# Tuning an antibody Fv against peptidase M15A

The target was peptidase M15A from Synergistales. Its site combined a loop of proline, cysteines and leucine with exposed arginines and neighbouring polar residues. All structures here were modelled, and every binding verdict is a prediction from those models, not a measurement.

Target sequence: MDDNDIRIAPHFSLREFQCPCCLTVRLQPELLSRLEALRGRWGPLRITSGYRCPRHNSEVGGVPRSRHMKGAAADVVVSRNRQELFCAVAREEGFESILPYRDRGFVHLAV

Starting Fv: VH: QVQLQQSGAELARPGASVKLSCKATGYTFTDYLIQWVKQRPGQGMEWIGAISPDTGNTRYTQKFKGKATLTADKSSSTAFMQLRSLASEDSAVYYCARVRFINDPPYFAYWGQGTTLTVSS VL: QAVVTQESALTTSPGETVTLTCRSSTGSELDLIFVNWVQEKPDHLFTGLIGGATNRAPGVPARFSGSLIGDKAALTITGAQTEDEAIYFCALDDHHIFVFGGGTKLTVL

Computed backbone of the complex, before any changes:
Amino acid sequence: MDDNDIRIAPHFSLREFQCPCCLTVRLQPELLSRLEALRGRWGPLRITSGYRCPRHNSEVGGVPRSRHMKGAAADVVVSRNRQELFCAVAREEGFESILPYRDRGFVHLAV
Amino acid sequence: QVQLQQSGAELARPGASVKLSCKATGYTFTDYLIQWVKQRPGQGMEWIGAISPDTGNTRYTQKFKGKATLTADKSSSTAFMQLRSLASEDSAVYYCARVRFINDPPYFAYWGQGTTLTVSS
Amino acid sequence: QAVVTQESALTTSPGETVTLTCRSSTGSELDLIFVNWVQEKPDHLFTGLIGGATNRAPGVPARFSGSLIGDKAALTITGAQTEDEAIYFCALDDHHIFVFGGGTKLTVL
Repeated sequence: MDDNDIRIAPHFSLREFQCPCCLTVRLQPELLSRLEALRGRWGPLRITSGYRCPRHNSEVGGVPRSRHMKGAAADVVVSRNRQELFCAVAREEGFESILPYRDRGFVHLAV
Repeated sequence: QVQLQQSGAELARPGASVKLSCKATGYTFTDYLIQWVKQRPGQGMEWIGAISPDTGNTRYTQKFKGKATLTADKSSSTAFMQLRSLASEDSAVYYCARVRFINDPPYFAYWGQGTTLTVSS
Repeated sequence: QAVVTQESALTTSPGETVTLTCRSSTGSELDLIFVNWVQEKPDHLFTGLIGGATNRAPGVPARFSGSLIGDKAALTITGAQTEDEAIYFCALDDHHIFVFGGGTKLTVL
């Protein structure tokens, strides 16, 4: 059954956070709340990676104990030249970890 | 070697159902989704949906909800697609495929050979 | 759901550079970032070429490259070869729902 096509916040559906290899999702409320706040200041956000099951995390080179495996992290598409500004806005919204990946075009956000 | 071996050609009457198969070898079947794609001449390709053999979770393009049903059998490492209420527009070649995720965004790394379905009016 | 548009056919010659394009009906650049490119050769032989708009799959020749140009995704073949004659599909990845284009028939003469 495809339960992930459910809007869970004004600007996000659960499907945006699902693991692409098993279609399972975990999402911590704190992460969602901070992403909504960030979206309100920045504009539309494209989640490239949300929850990762252990197998998917290993396949994509994620670290052991990645917060993606706890539903506590999201990678957001941000072009190389906008990442500095994006990270500054994200810091103001209280993300615990903010890691830009300039050559890969995303910023990792974790709570 | 990863291989996706699909079932043979099907001939069906309008209104019937058909069940197509895709047997996976060369990898752990439950680790990856099986994707399904429809190809008709002049229509390009249409993504139908995907199934997780591990969880049984499915996704479908809206057009194929109610038309296609995806299932998987872990013991035989085989994915299935059932098409219902067949009509002439269901005549196509149907592929199963698998994406790969190795430190890079996904791509369609492995494809079955296709199954031709002909729905005769 | 988005509609993905590609050129129906292009002709090139060996050694030439040719660029195939892929456009989404929504016009959003966020939709194009995860475009996949797939090659179909005769007898339904499919090969994944590009993922994430720009990332060449392992084993794919270096003459194939993916890029974003304005509001389009592009597949460029630098120094086309006769074996590159094929149909090329792009697929938009919309949160693990894929939308394919109609395909571009590339002829190499």

H: and L: mark the antibody's heavy and light chains, each numbered sequentially; unprefixed residues belong to the target. Each step mutated the template, meaning the best design so far.

## Step 1: H:N57S/H:I102L/L:H95N

This variant was predicted to bind far worse. H:N57 in CDR-H2 had hydrogen-bonded to the C22 backbone, and L:H95 in CDR-L3 had lain against R15, E16 and R46. Shorter side chains may have weakened both patches, but no reliable pose emerged to show it.

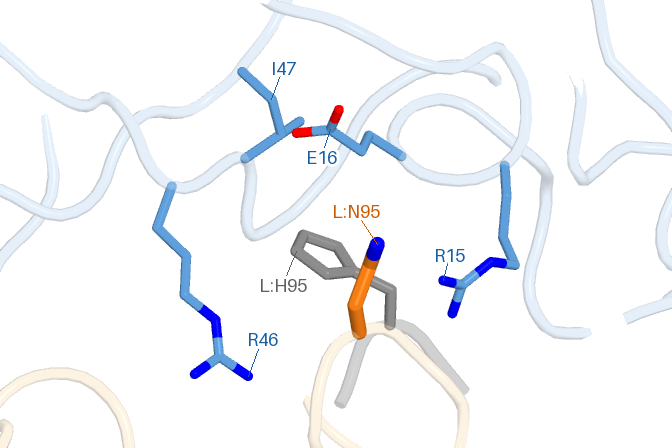
L:H95N near R15, E16 and R46, with the old side chain gray, the new one orange and target residues blue. Each close-up shows one of several predicted models, with close polar atoms joined by dashes; the text counts only contacts that most of the models share.

## Step 2: H:S52G/H:N57F/H:R100L

Engagement with the target likely faded sharply. H:S52 had rested against C22, and phenylalanine could not reproduce H:N57's side-chain hydrogen bonding. Without a dependable model, the cause stayed uncertain.

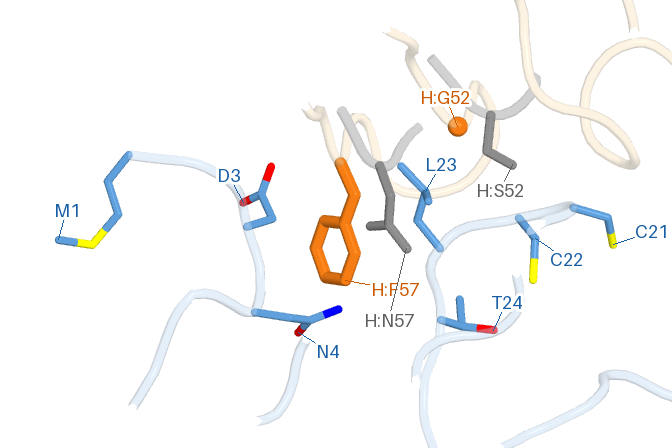
H:N57F and H:S52G near C21, C22 and L23.

## Step 3: H:L33F/L:F34H

Introducing this pair brought a steep predicted decline in binding. H:L33 in CDR-H1 had nestled against P20, C21 and L23, and L:F34 in CDR-L1 against R46, T48 and V77. Crowding at the former or added polarity at the latter were plausible causes, though the variant could not be placed reliably.

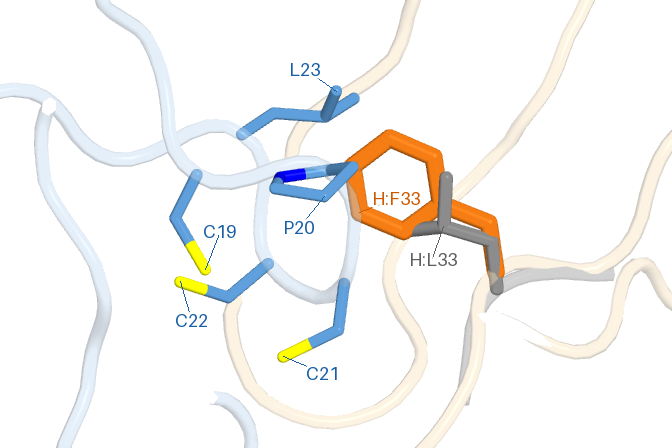
H:L33F laid onto the template's pose, beside P20, C21 and L23.

## Step 4: H:F101V/L:L30I/L:F34Y

The variant was predicted to bind worse. H:F101 in CDR-H3 had covered P20, H56 and E59, whereas valine only grazed the surface. L:Y34 gained a hydrogen bond to T48 but left R46, and L:I30 lost the backbone hydrogen bond to R46. The lost packing probably outweighed the new bond.

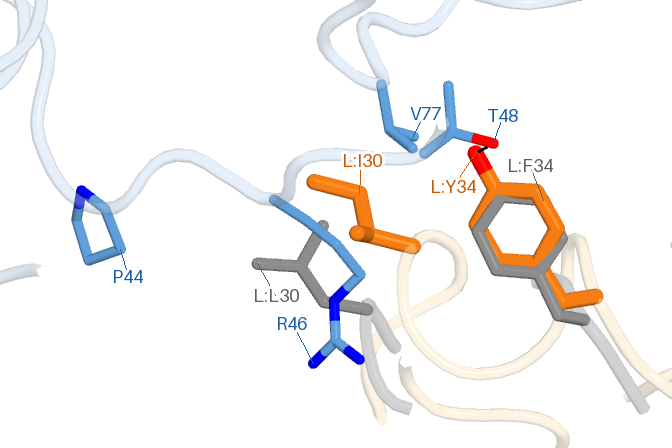
L:F34Y and L:L30I near R46, T48 and V77.

## Step 5: H:D31S/H:N103F/H:P105F

Engagement likely intensified, making this the new template. H:S31 largely released R55, but H:F103 settled against R104 and H:F105 brushed T48 and R104. The unmutated H:D104 gained a hydrogen bond to T48 and a salt bridge with R52, suggesting a better-seated CDR-H3.

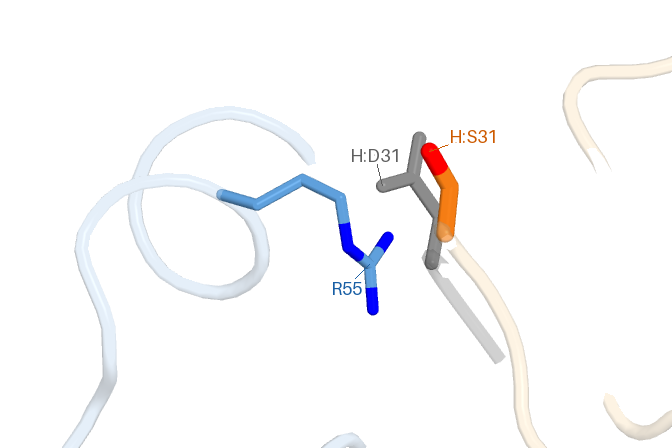
H:D31S beside R55.

## Step 6: H:F103D/L:E29Y

These mutations produced no real shift in predicted binding, so the template stayed. H:D103 kept the R104 contact and added a salt bridge, while L:Y29 reached V77 and S79. Arginine can partner either a ring or a carboxylate, which may explain the tie.

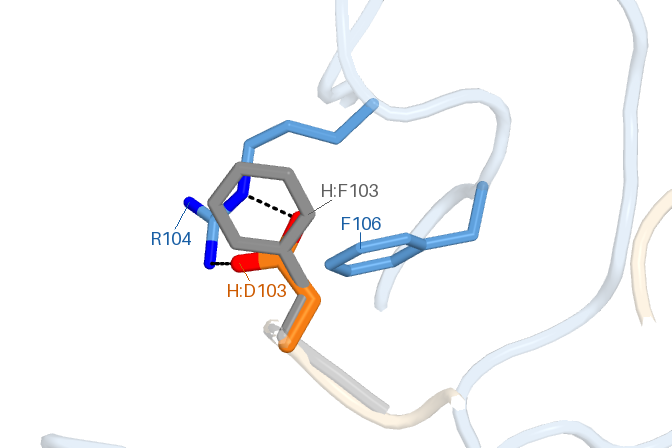
H:F103D near R104 and F106.

## Step 7: H:L33W/L:L30E

This variant was expected to bind worse. H:W33 hydrogen-bonded to the C21 backbone, but the pose shifted and H:S52 and H:N57 lost hold of C22, as though the bulky ring had displaced them. L:E30 kept leucine's V77 contact but lost P44 and R46.

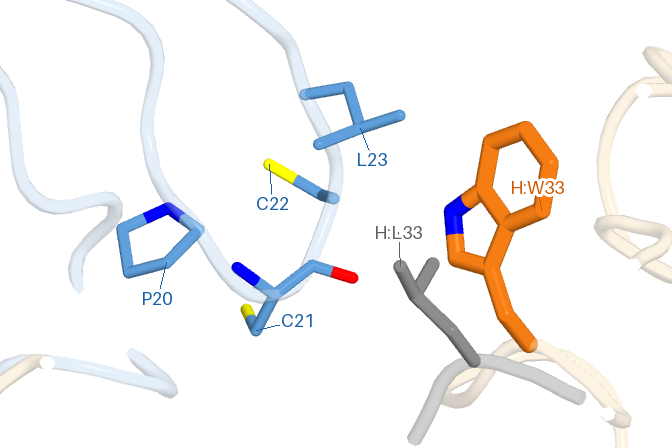
H:L33W against P20, C21, C22 and L23.

## Step 8: H:L33Y/L:F34Q

Engagement likely fell away sharply, and no credible pose remained. As in step 3, an aromatic facing the P20–L23 loop came with a polar replacement for the ring against R46 and T48, so their effects could not be separated.

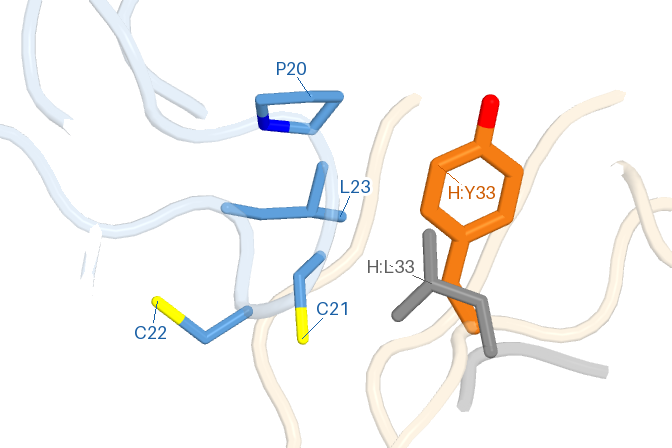
H:L33Y near P20, C21, C22 and L23.

## Step 9: L:F34L/L:H95F

Introducing this pair improved predicted binding, and it became the template. L:F95 extended histidine's E16 and R46 contacts to R15 and I47, with its backbone hydrogen bond moving from R15 to Q18. L:L34 kept R46, while H:R59 moved away from the like-charged R15. Phenylalanine plausibly suited the long aliphatic stems of the arginines.

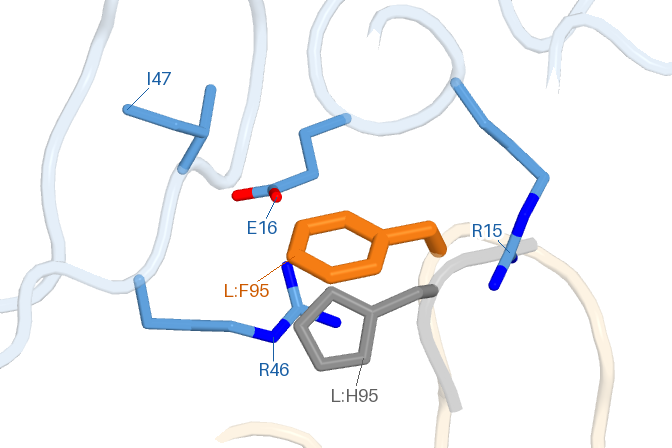
L:H95F among R15, E16, R46 and I47.

## Step 10: H:F103W/H:D104P/L:D94T

The variant was predicted to bind far worse. H:W103 spread beyond R104 to R52, V60, Y101 and F106, but H:P104 gave up the T48 hydrogen bond and R52 salt bridge. L:T94 lost the backbone hydrogen bond to R15. Extra packing apparently could not replace those polar links.

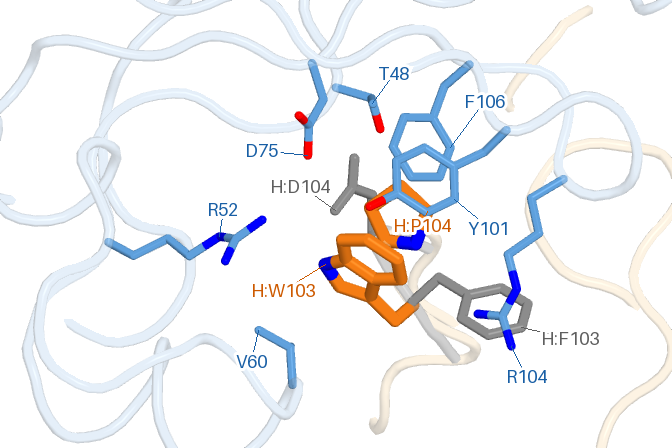
H:D104P and H:F103W near T48, R52, R104 and F106.

## Step 11: H:R59K/H:F103H/L:D94E

Engagement likely faded. H:R59 had hydrogen-bonded to Q18 and the backbones of D2, D3 and L23; lysine, lacking the branched guanidinium, merely leaned on L23. H:H103 kept R104 and added F106, but L:E94 lost the backbone bond to R15. Fewer hydrogen bonds seemed the likeliest explanation.

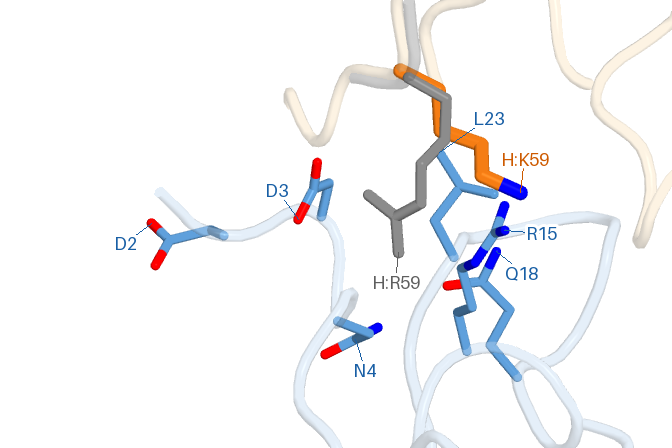
H:R59K near D2, D3, Q18 and L23.

## Step 12: H:L33A/H:D54E/H:D104T

These mutations improved predicted binding and were carried forward. H:E54 formed a salt bridge with R55, where the shorter aspartate had made no lasting contact. H:T104 gave up the R52 bridge but escaped the like-charged D75 and held T48 through both backbone and side chain. H:A33 only skimmed P20 and C21, perhaps making room for H:S52 to reach L23. No single mutation could take the credit.

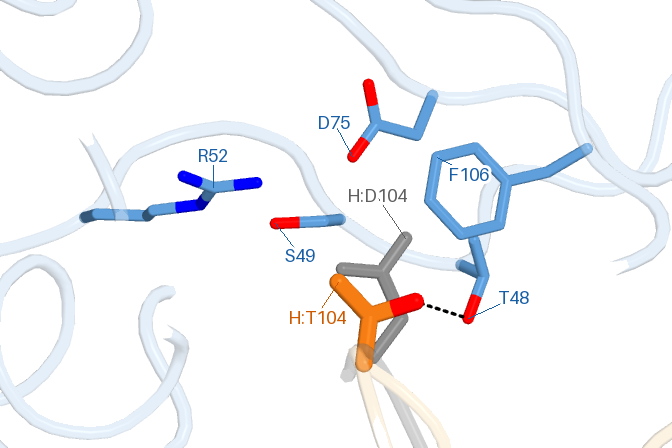
H:D104T near T48, S49, R52 and D75.

## Step 13: H:S52R/L:L34F/L:F95Y

This variant was expected to bind far worse. L:Y95 matched phenylalanine's contacts and L:F34 added V77. H:R52, however, lost serine's L23 contact, and hydrogen bonds from H:T55 to C22 and from H:R59 to D2 and D3 disappeared. The large arginine may have unsettled CDR-H2.

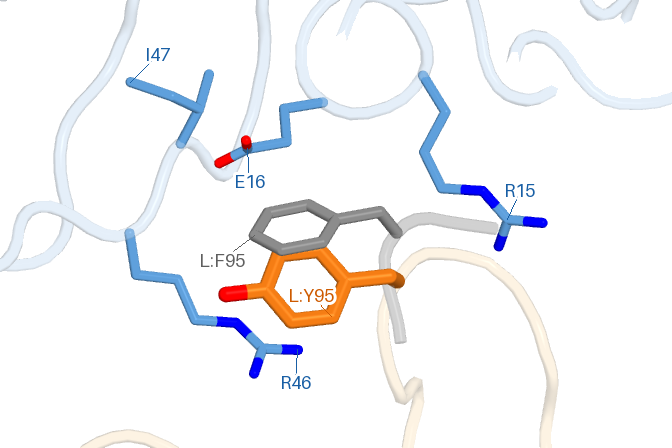
L:F95Y among R15, E16, R46 and I47.

## Step 14: H:S52T/H:R100K

Engagement likely weakened. H:K100 only brushed E59, as arginine had. H:T52 kept C22 but lost L23, while H:T55's bond to C22 and H:R59's bonds to D2 and L23 broke. Even an added methyl seemed enough to disturb this corner.

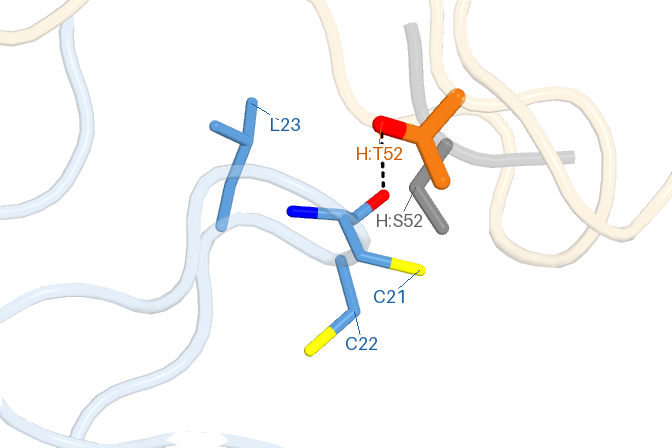
H:S52T beside C21, C22 and L23.

## Step 15: H:S31D/H:Y32H/L:L30A

Introducing these left predicted binding about level, and the template stood. H:D31 pressed against R55 and H:H32 hydrogen-bonded to E59, but L:A30 lost P44. The H:E54 salt bridge and H:T104's backbone bond also went, so gains and losses apparently cancelled.

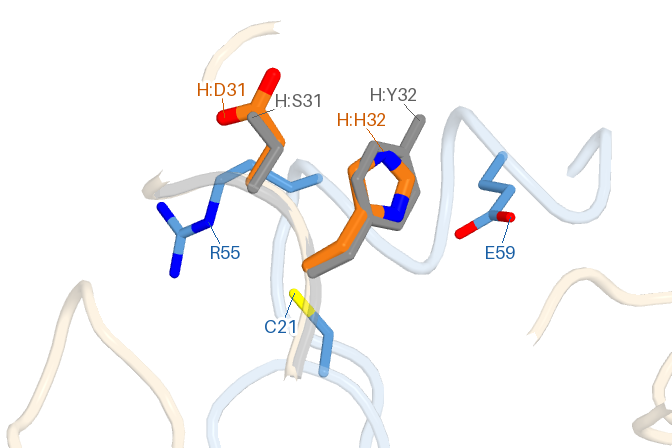
H:Y32H and H:S31D near C21, R55 and E59.

## The best design and what the target wanted

The step 12 design came out best, with a confidently modelled interface and far better predicted binding than the start. It carried H:D31S/H:L33A/H:D54E/H:N103F/H:D104T/H:P105F/L:F34L/L:H95F.

Final Fv: VH: QVQLQQSGAELARPGASVKLSCKATGYTFTSYAIQWVKQRPGQGMEWIGAISPETGNTRYTQKFKGKATLTADKSSSTAFMQLRSLASEDSAVYYCARVRFIFTFPYFAYWGQGTTLTVSS VL: QAVVTQESALTTSPGETVTLTCRSSTGSELDLILVNWVQEKPDHLFTGLIGGATNRAPGVPARFSGSLIGDKAALTITGAQTEDEAIYFCALDDFHIFVFGGGTKLTVL

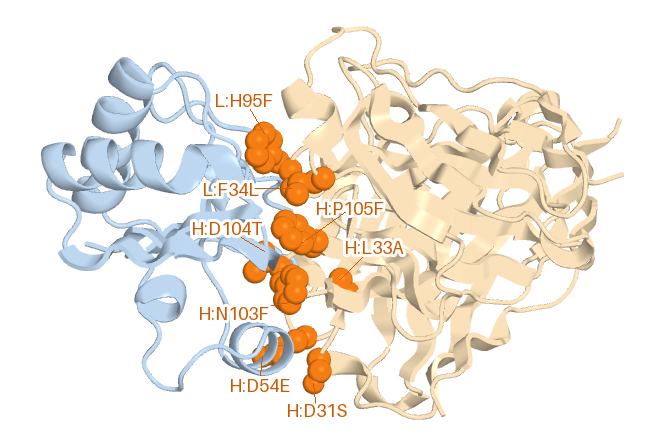
The whole final complex, with the target pale blue, the binder pale orange and side chains differing from the start as orange spheres.

Since mutations always came in groups, preferences at single positions remained inferences. Around C22 and L23, the predictions favored a close polar fit: serine at H:52, H:T55 and H:N57 bonding to the target's backbone, and H:R59 reaching D2, D3 and Q18. Alanine suited the neighbouring H:33.

Elsewhere they favored phenylalanine at H:101 over P20 and H56, and at L:95 across R15, E16 and R46, with leucine at L:34. T48 was best met by a neutral hydrogen-bonding residue at H:104 with H:F105 alongside, and R55 by glutamate at H:54. R104 appeared to accept either phenylalanine or aspartate at H:103.

The predictions argued against aromatics at H:33, replacing H:S52, lysine at H:59, valine at H:101, proline at H:104 and polar residues at L:34. Added contacts generally did not pay when they came at the expense of the existing hydrogen-bond network.